Substitutions in a minibinder against a Microbacterium NIPSNAP family protein

The binder covered a surface of the target where helices meet β-strands, with exposed aromatic side chains lying among charged ones. The target was a NIPSNAP family protein from Microbacterium, possibly a single domain of it. All structures and effects reported here came from computational prediction, not measurement.

Target sequence: MPQVTVHLRYEIDPDKLEEFTHYGREWIRLVDKLGGTHHGYFLPSEGDSDEAFALFTFPSLAEYEAYRTASFSDPECVAMFDYARETGCIRRYERRFLAPVLS

Starting binder, 75 residues: SLSSPEEFEAKMREFREAGREFKRQVAKYSPEVREALLARFERYRAQLERLMAAGDIEGFRRIHKEAMYLVTSPD

Predicted structure:
Amino acid sequence: MPQVTVHLRYEIDPDKLEEFTHYGREWIRLVDKLGGTHHGYFLPSEGDSDEAFALFTFPSLAEYEAYRTASFSDPECVAMFDYARETGCIRRYERRFLAPVLS
Amino acid sequence: SLSSPEEFEAKMREFREAGREFKRQVAKYSPEVREALLARFERYRAQLERLMAAGDIEGFRRIHKEAMYLVTSPD
């Protein structure tokens, strides 16, 4: 089963950038905790002020799916799902699955 | 506050509505990925129906929350 890289494109509320940054920092740790390798969050700098990205890799699609299922009942992950909803820092998102070339 | 039957109905409706958009999004993936994601969705749907039939509102609330994370939340 090949490695899979998850690409998230977020539409964020620019007035909630601090909240989104906290969300991203926590998810870097949470993805690593749950078996992934996080490549970081990439926030608006020059260009559109409401667009951000994240990339992380799992050893297989099956392991990504196991991570997603575990995250739905993990208290720390749940806190971040609720945090994003309560703050409104994320307006919309798109998830894609990519084949990584990392070396 | 809502009675248990009203709450079951409202939450099932919420899940089905969000589920329609989820299914539309996953339709773009390859057959293998699509099948895996839809199987997870179906497991949640079946579990919710069993909990509703059993009148287990506390179990239903817990699983509904997880099911809603599947269909609406990013990582």

In the starting model, the binder's second helix lay along target L61, E65 and F97, and its third helix crossed target F72, V78 and F81. Its tail, ending in D75, reached a pocket lined by target tyrosines and arginines. Each round altered the best design so far and was compared with it.

Round 1. K65G+Y69L was predicted to impair binding severely. In the binder's third helix, K65 had formed a salt bridge with target D82, while Y69 had hydrogen-bonded to D82 and rested against target F72, V78 and F81. The variant could not be placed reliably on the target. Glycine may have loosened the helix, or leucine covered the patch poorly. The starting design was retained.

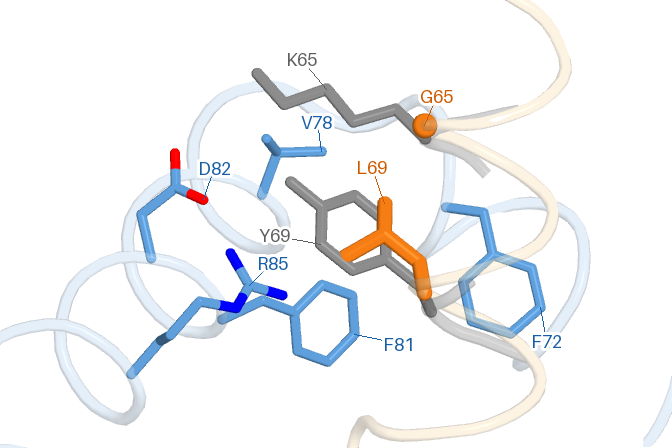
K65G+Y69L near target F72, V78, F81 and D82, with old side chains in gray, new ones in orange and target residues in blue. Here and below, any dashes link polar atoms that lie close in one sampled model; only those that persist from model to model count as bonds in the text.

Round 2. R40Q was predicted to improve binding and was carried forward. On the second helix, arginine had made a salt bridge with target E65 but also sat near the positive charge of target R68. Glutamine kept only the hydrogen bond to target T69, and binder L37 gained contact with target F97. Relief of charge repulsion may have outweighed the lost salt bridge.

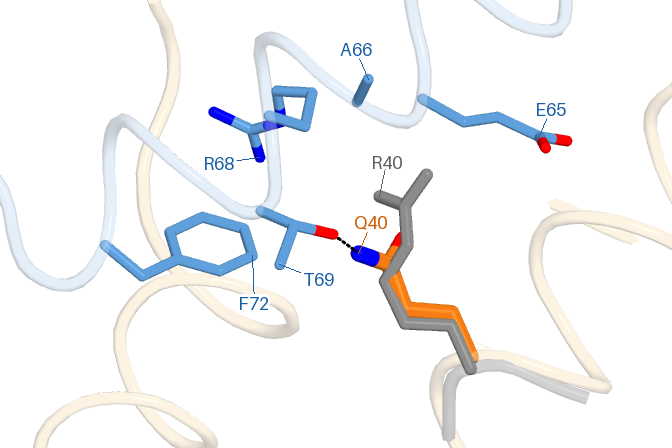
R40Q beside target E65, R68 and T69.

Round 3. Q40M+E66Q brought a large predicted improvement in binding and became the best design so far. M40 traded the hydrogen bond to target T69 for packing against target E65. In the third helix, Q66 lay on target F72, as glutamate had. Methionine may suit the aliphatic part of E65, and a neutral amide may sit more comfortably on an aromatic face, but neither substitution was tested alone.

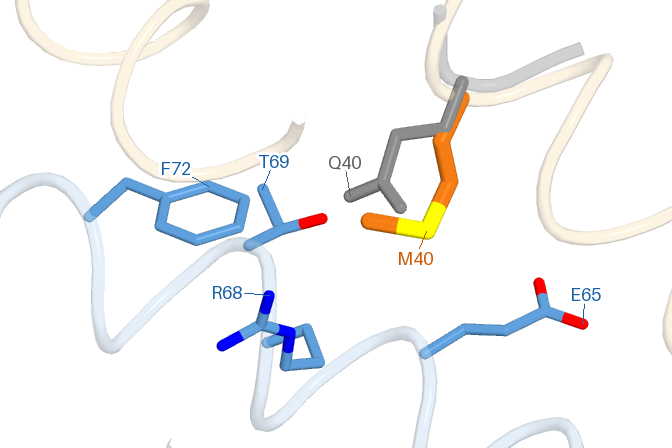
Q40M among target E65, R68, T69 and F72.

Round 4. Y29M left predicted binding about the same and was not kept. This loop tyrosine had touched target R95 and F97 and hydrogen-bonded to the R95 backbone. Methionine retained only the F97 contact, suggesting that the hydrogen bond added little.

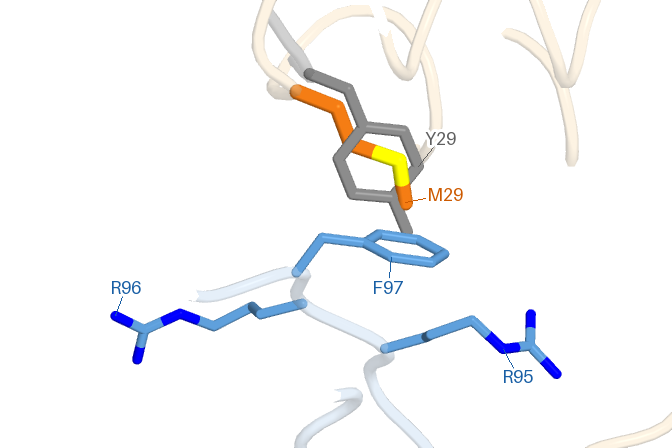
Y29M next to target R95, R96 and F97.

Round 5. With K65P, no appreciable change in binding was predicted. By now binder K65 only grazed target V78 and D82, and proline made no lasting contact. The lysine appeared dispensable in this background, though it stayed in the design.

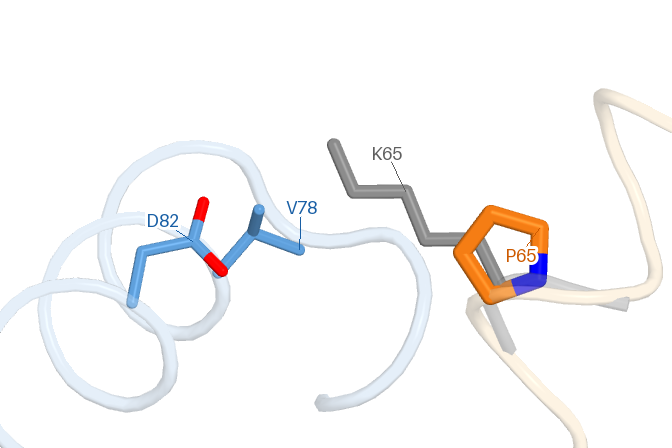
K65P near target V78 and D82.

Round 6. L70E was predicted to impair binding greatly and was discarded. Like leucine, glutamate lay against target F72 from the third helix, which probably put a carboxylate in an unfavorably nonpolar setting. Binder V33 also lost contact with target L61 and F97, and new hydrogen bonds elsewhere did not compensate.

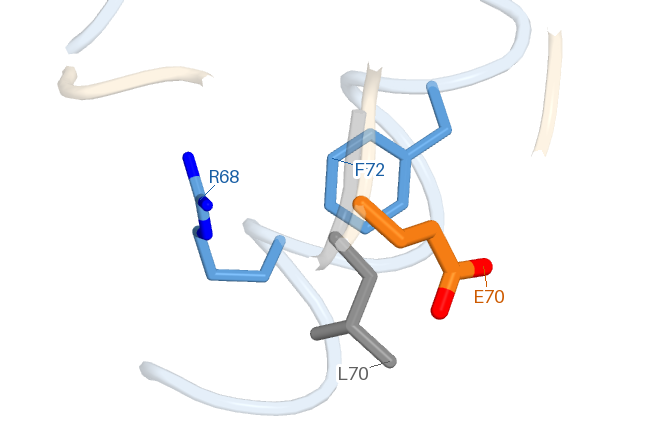
L70E facing target R68 and F72.

Round 7. L70F was predicted to impair binding, so leucine stayed. Phenylalanine still met target F72, but in the tail, binder D75 lost its hydrogen bond to target Y64 while binder P74 gained one to target Y23. The rigid ring may have fitted less well, nudging the nearby tail.

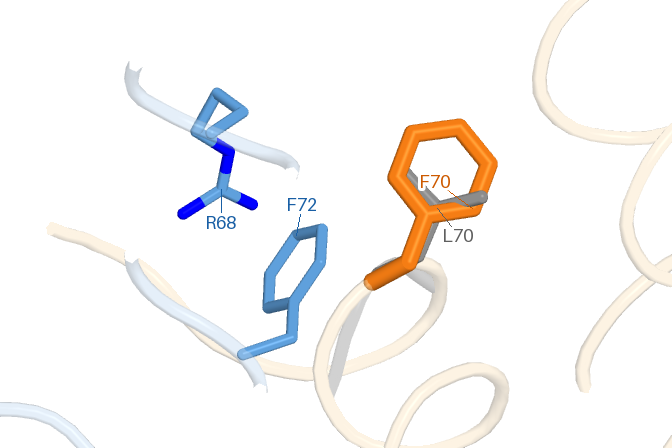
L70F alongside target R68 and F72.

Round 8. A36V improved predicted binding and was adopted. On the second helix, valine touched the same target residues as alanine, L61 and E65, and its extra methyl groups probably filled the space more fully. Binder R43 also gained a salt bridge with target E65, although binder D75 gave up contacts with target Y10 and W27.

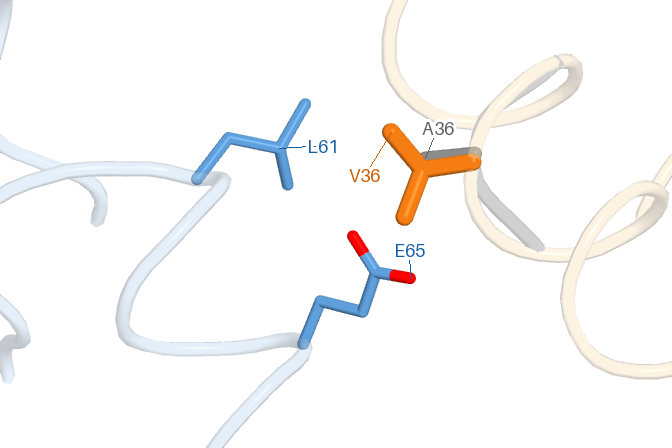
A36V opposite target L61 and E65.

Round 9. Predicted binding was essentially unchanged by E35A, which was not retained. Neither side chain at this second-helix position engaged the target consistently, so there was probably little to gain or lose.

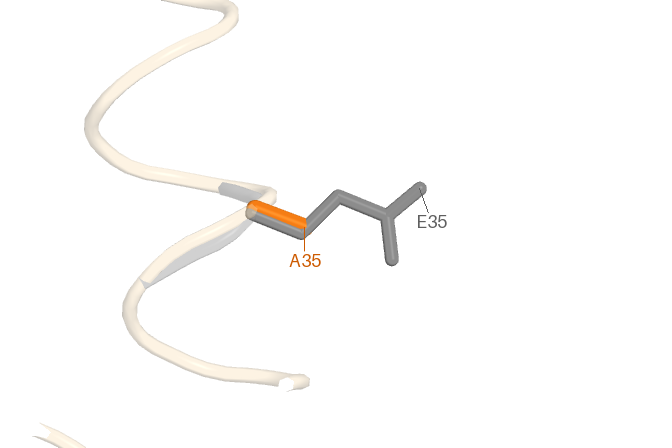
E35A, with no target residue near enough to be drawn.

Round 10. L70W caused a steep drop in predicted binding and was set aside. Tryptophan reached target R68 as well as F72, but binder M40 lost its contact with R68, and binder S73 its backbone hydrogen bond to target Y93. The bulky indole seemed to crowd its neighbors, extending the trend seen with phenylalanine.

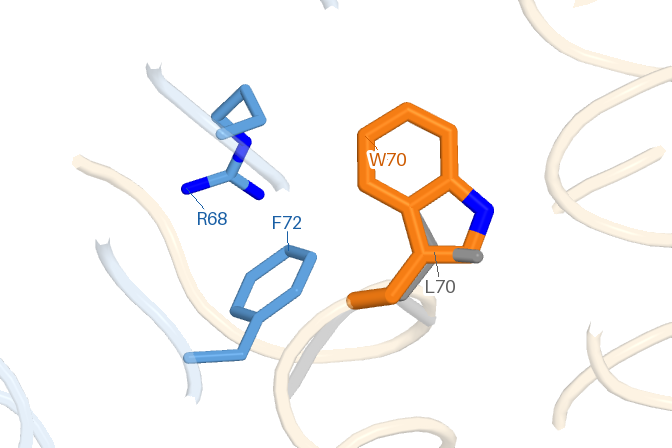
L70W close to target R68 and F72.

Round 11. V36P+R43M was predicted to impair binding sharply and was dropped. P36 kept contact with target E65 but not L61, while M43 lost the salt bridge to E65 and found no stable partner. Binder L37 and M40 also lost contacts. Proline may have distorted the second helix, but its effect could not be separated from the loss of charge.

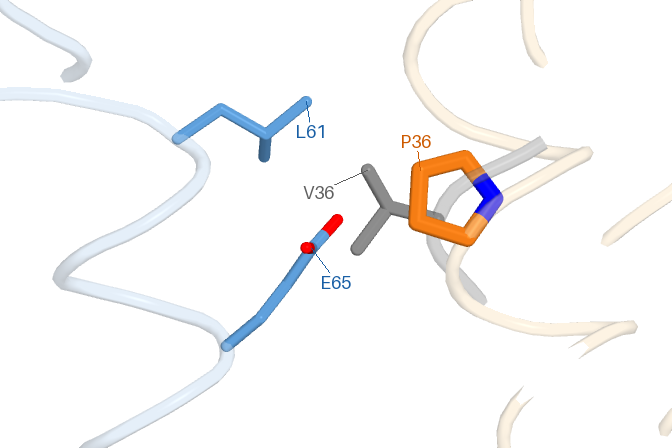
V36P beside target L61 and E65.

Round 12. For Y69L+D75W, the prediction was a large impairment of binding, and neither substitution was kept. Binder D75 had formed salt bridges with target R68 and R95 and hydrogen bonds with target Y64 and Y67. Tryptophan lay against target Y23, W27, R68 and F81, but could not pair with the positive charges. Binder L69 meanwhile lost target V78 and D82. Either set of losses could have contributed.

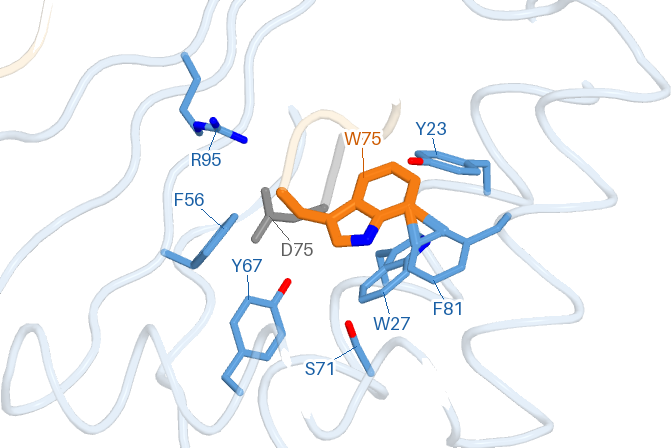
D75W among target Y23, W27, F56, Y67, F81 and R95.

Round 13. Q66Y impaired predicted binding, and glutamine was retained. Tyrosine kept the contact with target F72 and extended to target S73, while binder M40 parted from target R68. A larger footprint did not help, though the contacts offered no clear reason.

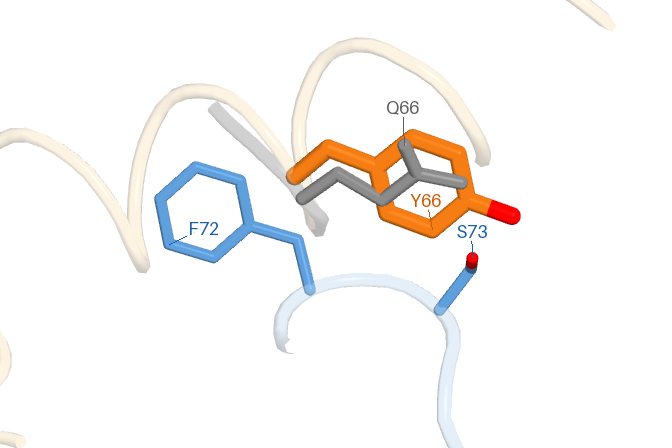
Q66Y next to target F72 and S73.

Round 14. E32D+L70M was predicted to leave binding much as it was and was not adopted. On the second helix, the shorter D32 only brushed target L61, against which glutamate had rested. M70 preserved the contact with target F72. Unless the two effects cancelled, a flexible nonpolar chain seemed an acceptable replacement for leucine.

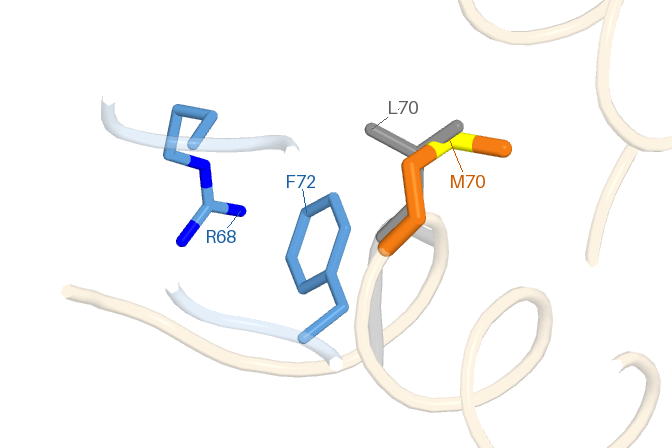
L70M near target R68 and F72.

Round 15. V36M+M40R was predicted to impair binding and was not carried forward. M36 touched target L61 and E65, as valine had. R40 restored its salt bridge to target E65 and hydrogen bond to target T69, while binder L37 lost target F97. This mirrored round 2 and again suggested that arginine suits the position poorly, although M36 may have shared responsibility.

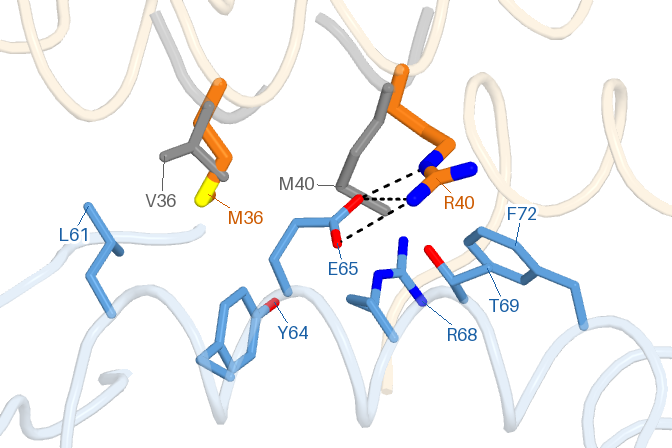
V36M+M40R along target L61, E65, R68 and T69.

Round 16. Severely impaired binding was predicted for L70K+D75E, and the pair was discarded. The model gave no dependable arrangement of the complex. Lysine brought a charge to the position that had faced target F72, and glutamate lengthened the acid that had paired with target R68 and R95. Either might have disrupted the fit.

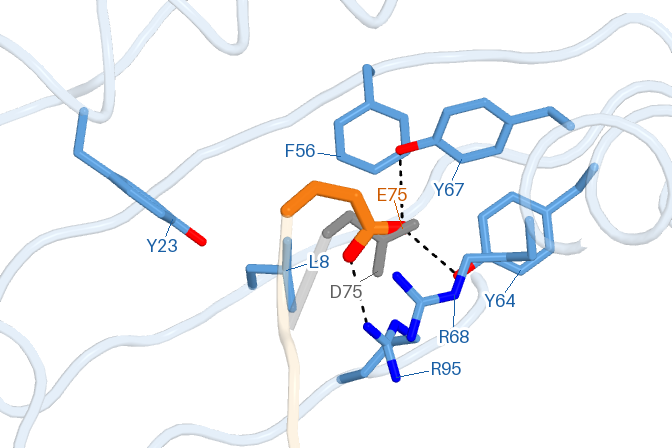
D75E with target Y64, Y67, R68 and R95.

Round 17. Y69F made little difference to predicted binding, so tyrosine remained. Phenylalanine preserved the packing on target F72, V78 and F81 without the hydrogen bond to target D82. The hydroxyl therefore appeared expendable. The ring may matter more, since both Y69L variants fared badly, but each carried a second substitution.

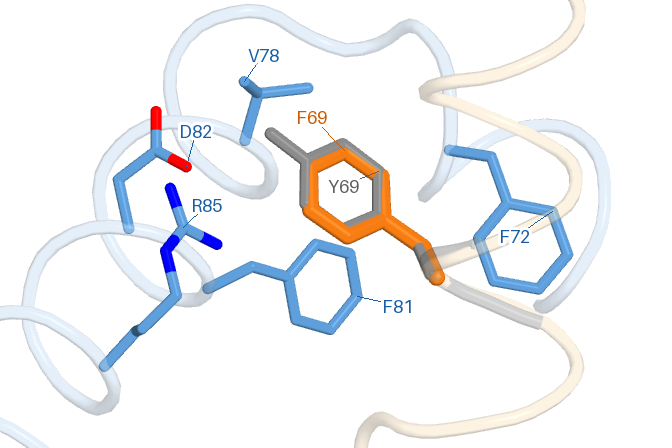
Y69F over target F72, V78, F81 and D82.

The best design overall came from round 8 and carried A36V+R40M+E66Q relative to the start. It was predicted to bind much better than the starting design, and its interface was modelled with confidence.

Final binder: SLSSPEEFEAKMREFREAGREFKRQVAKYSPEVREVLLAMFERYRAQLERLMAAGDIEGFRRIHKQAMYLVTSPD

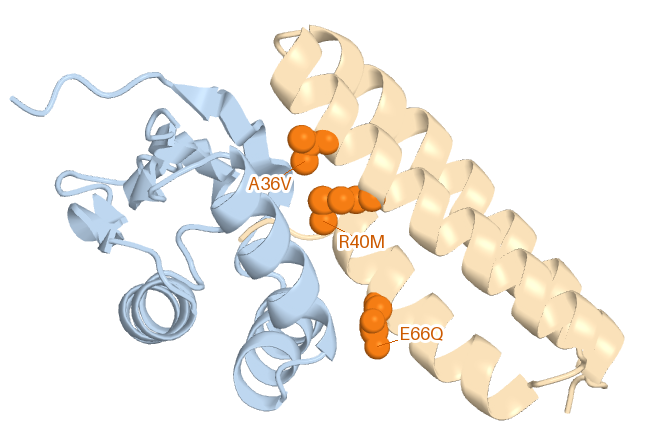
The final complex, with the target in pale blue, the binder in pale orange and side chains that differ from the start as orange spheres.

Along the binder's second helix, the predictions favored nonpolar packing: V33 and L37 toward target F97, a compact valine at 36 against target L61 and E65, and an uncharged residue at 40, methionine in the best design. Positive charge appeared better placed at binder 43, where it paired with target E65, than at 40, close to target R68.

Around target F72, the predictions favored a medium-sized aliphatic side chain at binder 70, leucine or possibly methionine. They were compatible with either tyrosine or phenylalanine at binder 69, and preferred glutamine to tyrosine at 66. In the tail, the best models used the backbone of binder T72 and S73 for hydrogen bonds and placed D75 between target R68 and R95. Keeping that aspartate looked prudent, although it was only replaced in paired substitutions.

The predictions argued against charge or aromatic bulk at binder 70 and, less certainly, against proline at 36 and leucine at 69. Binder positions 29, 35 and 65 each tolerated a single substitution with little predicted effect.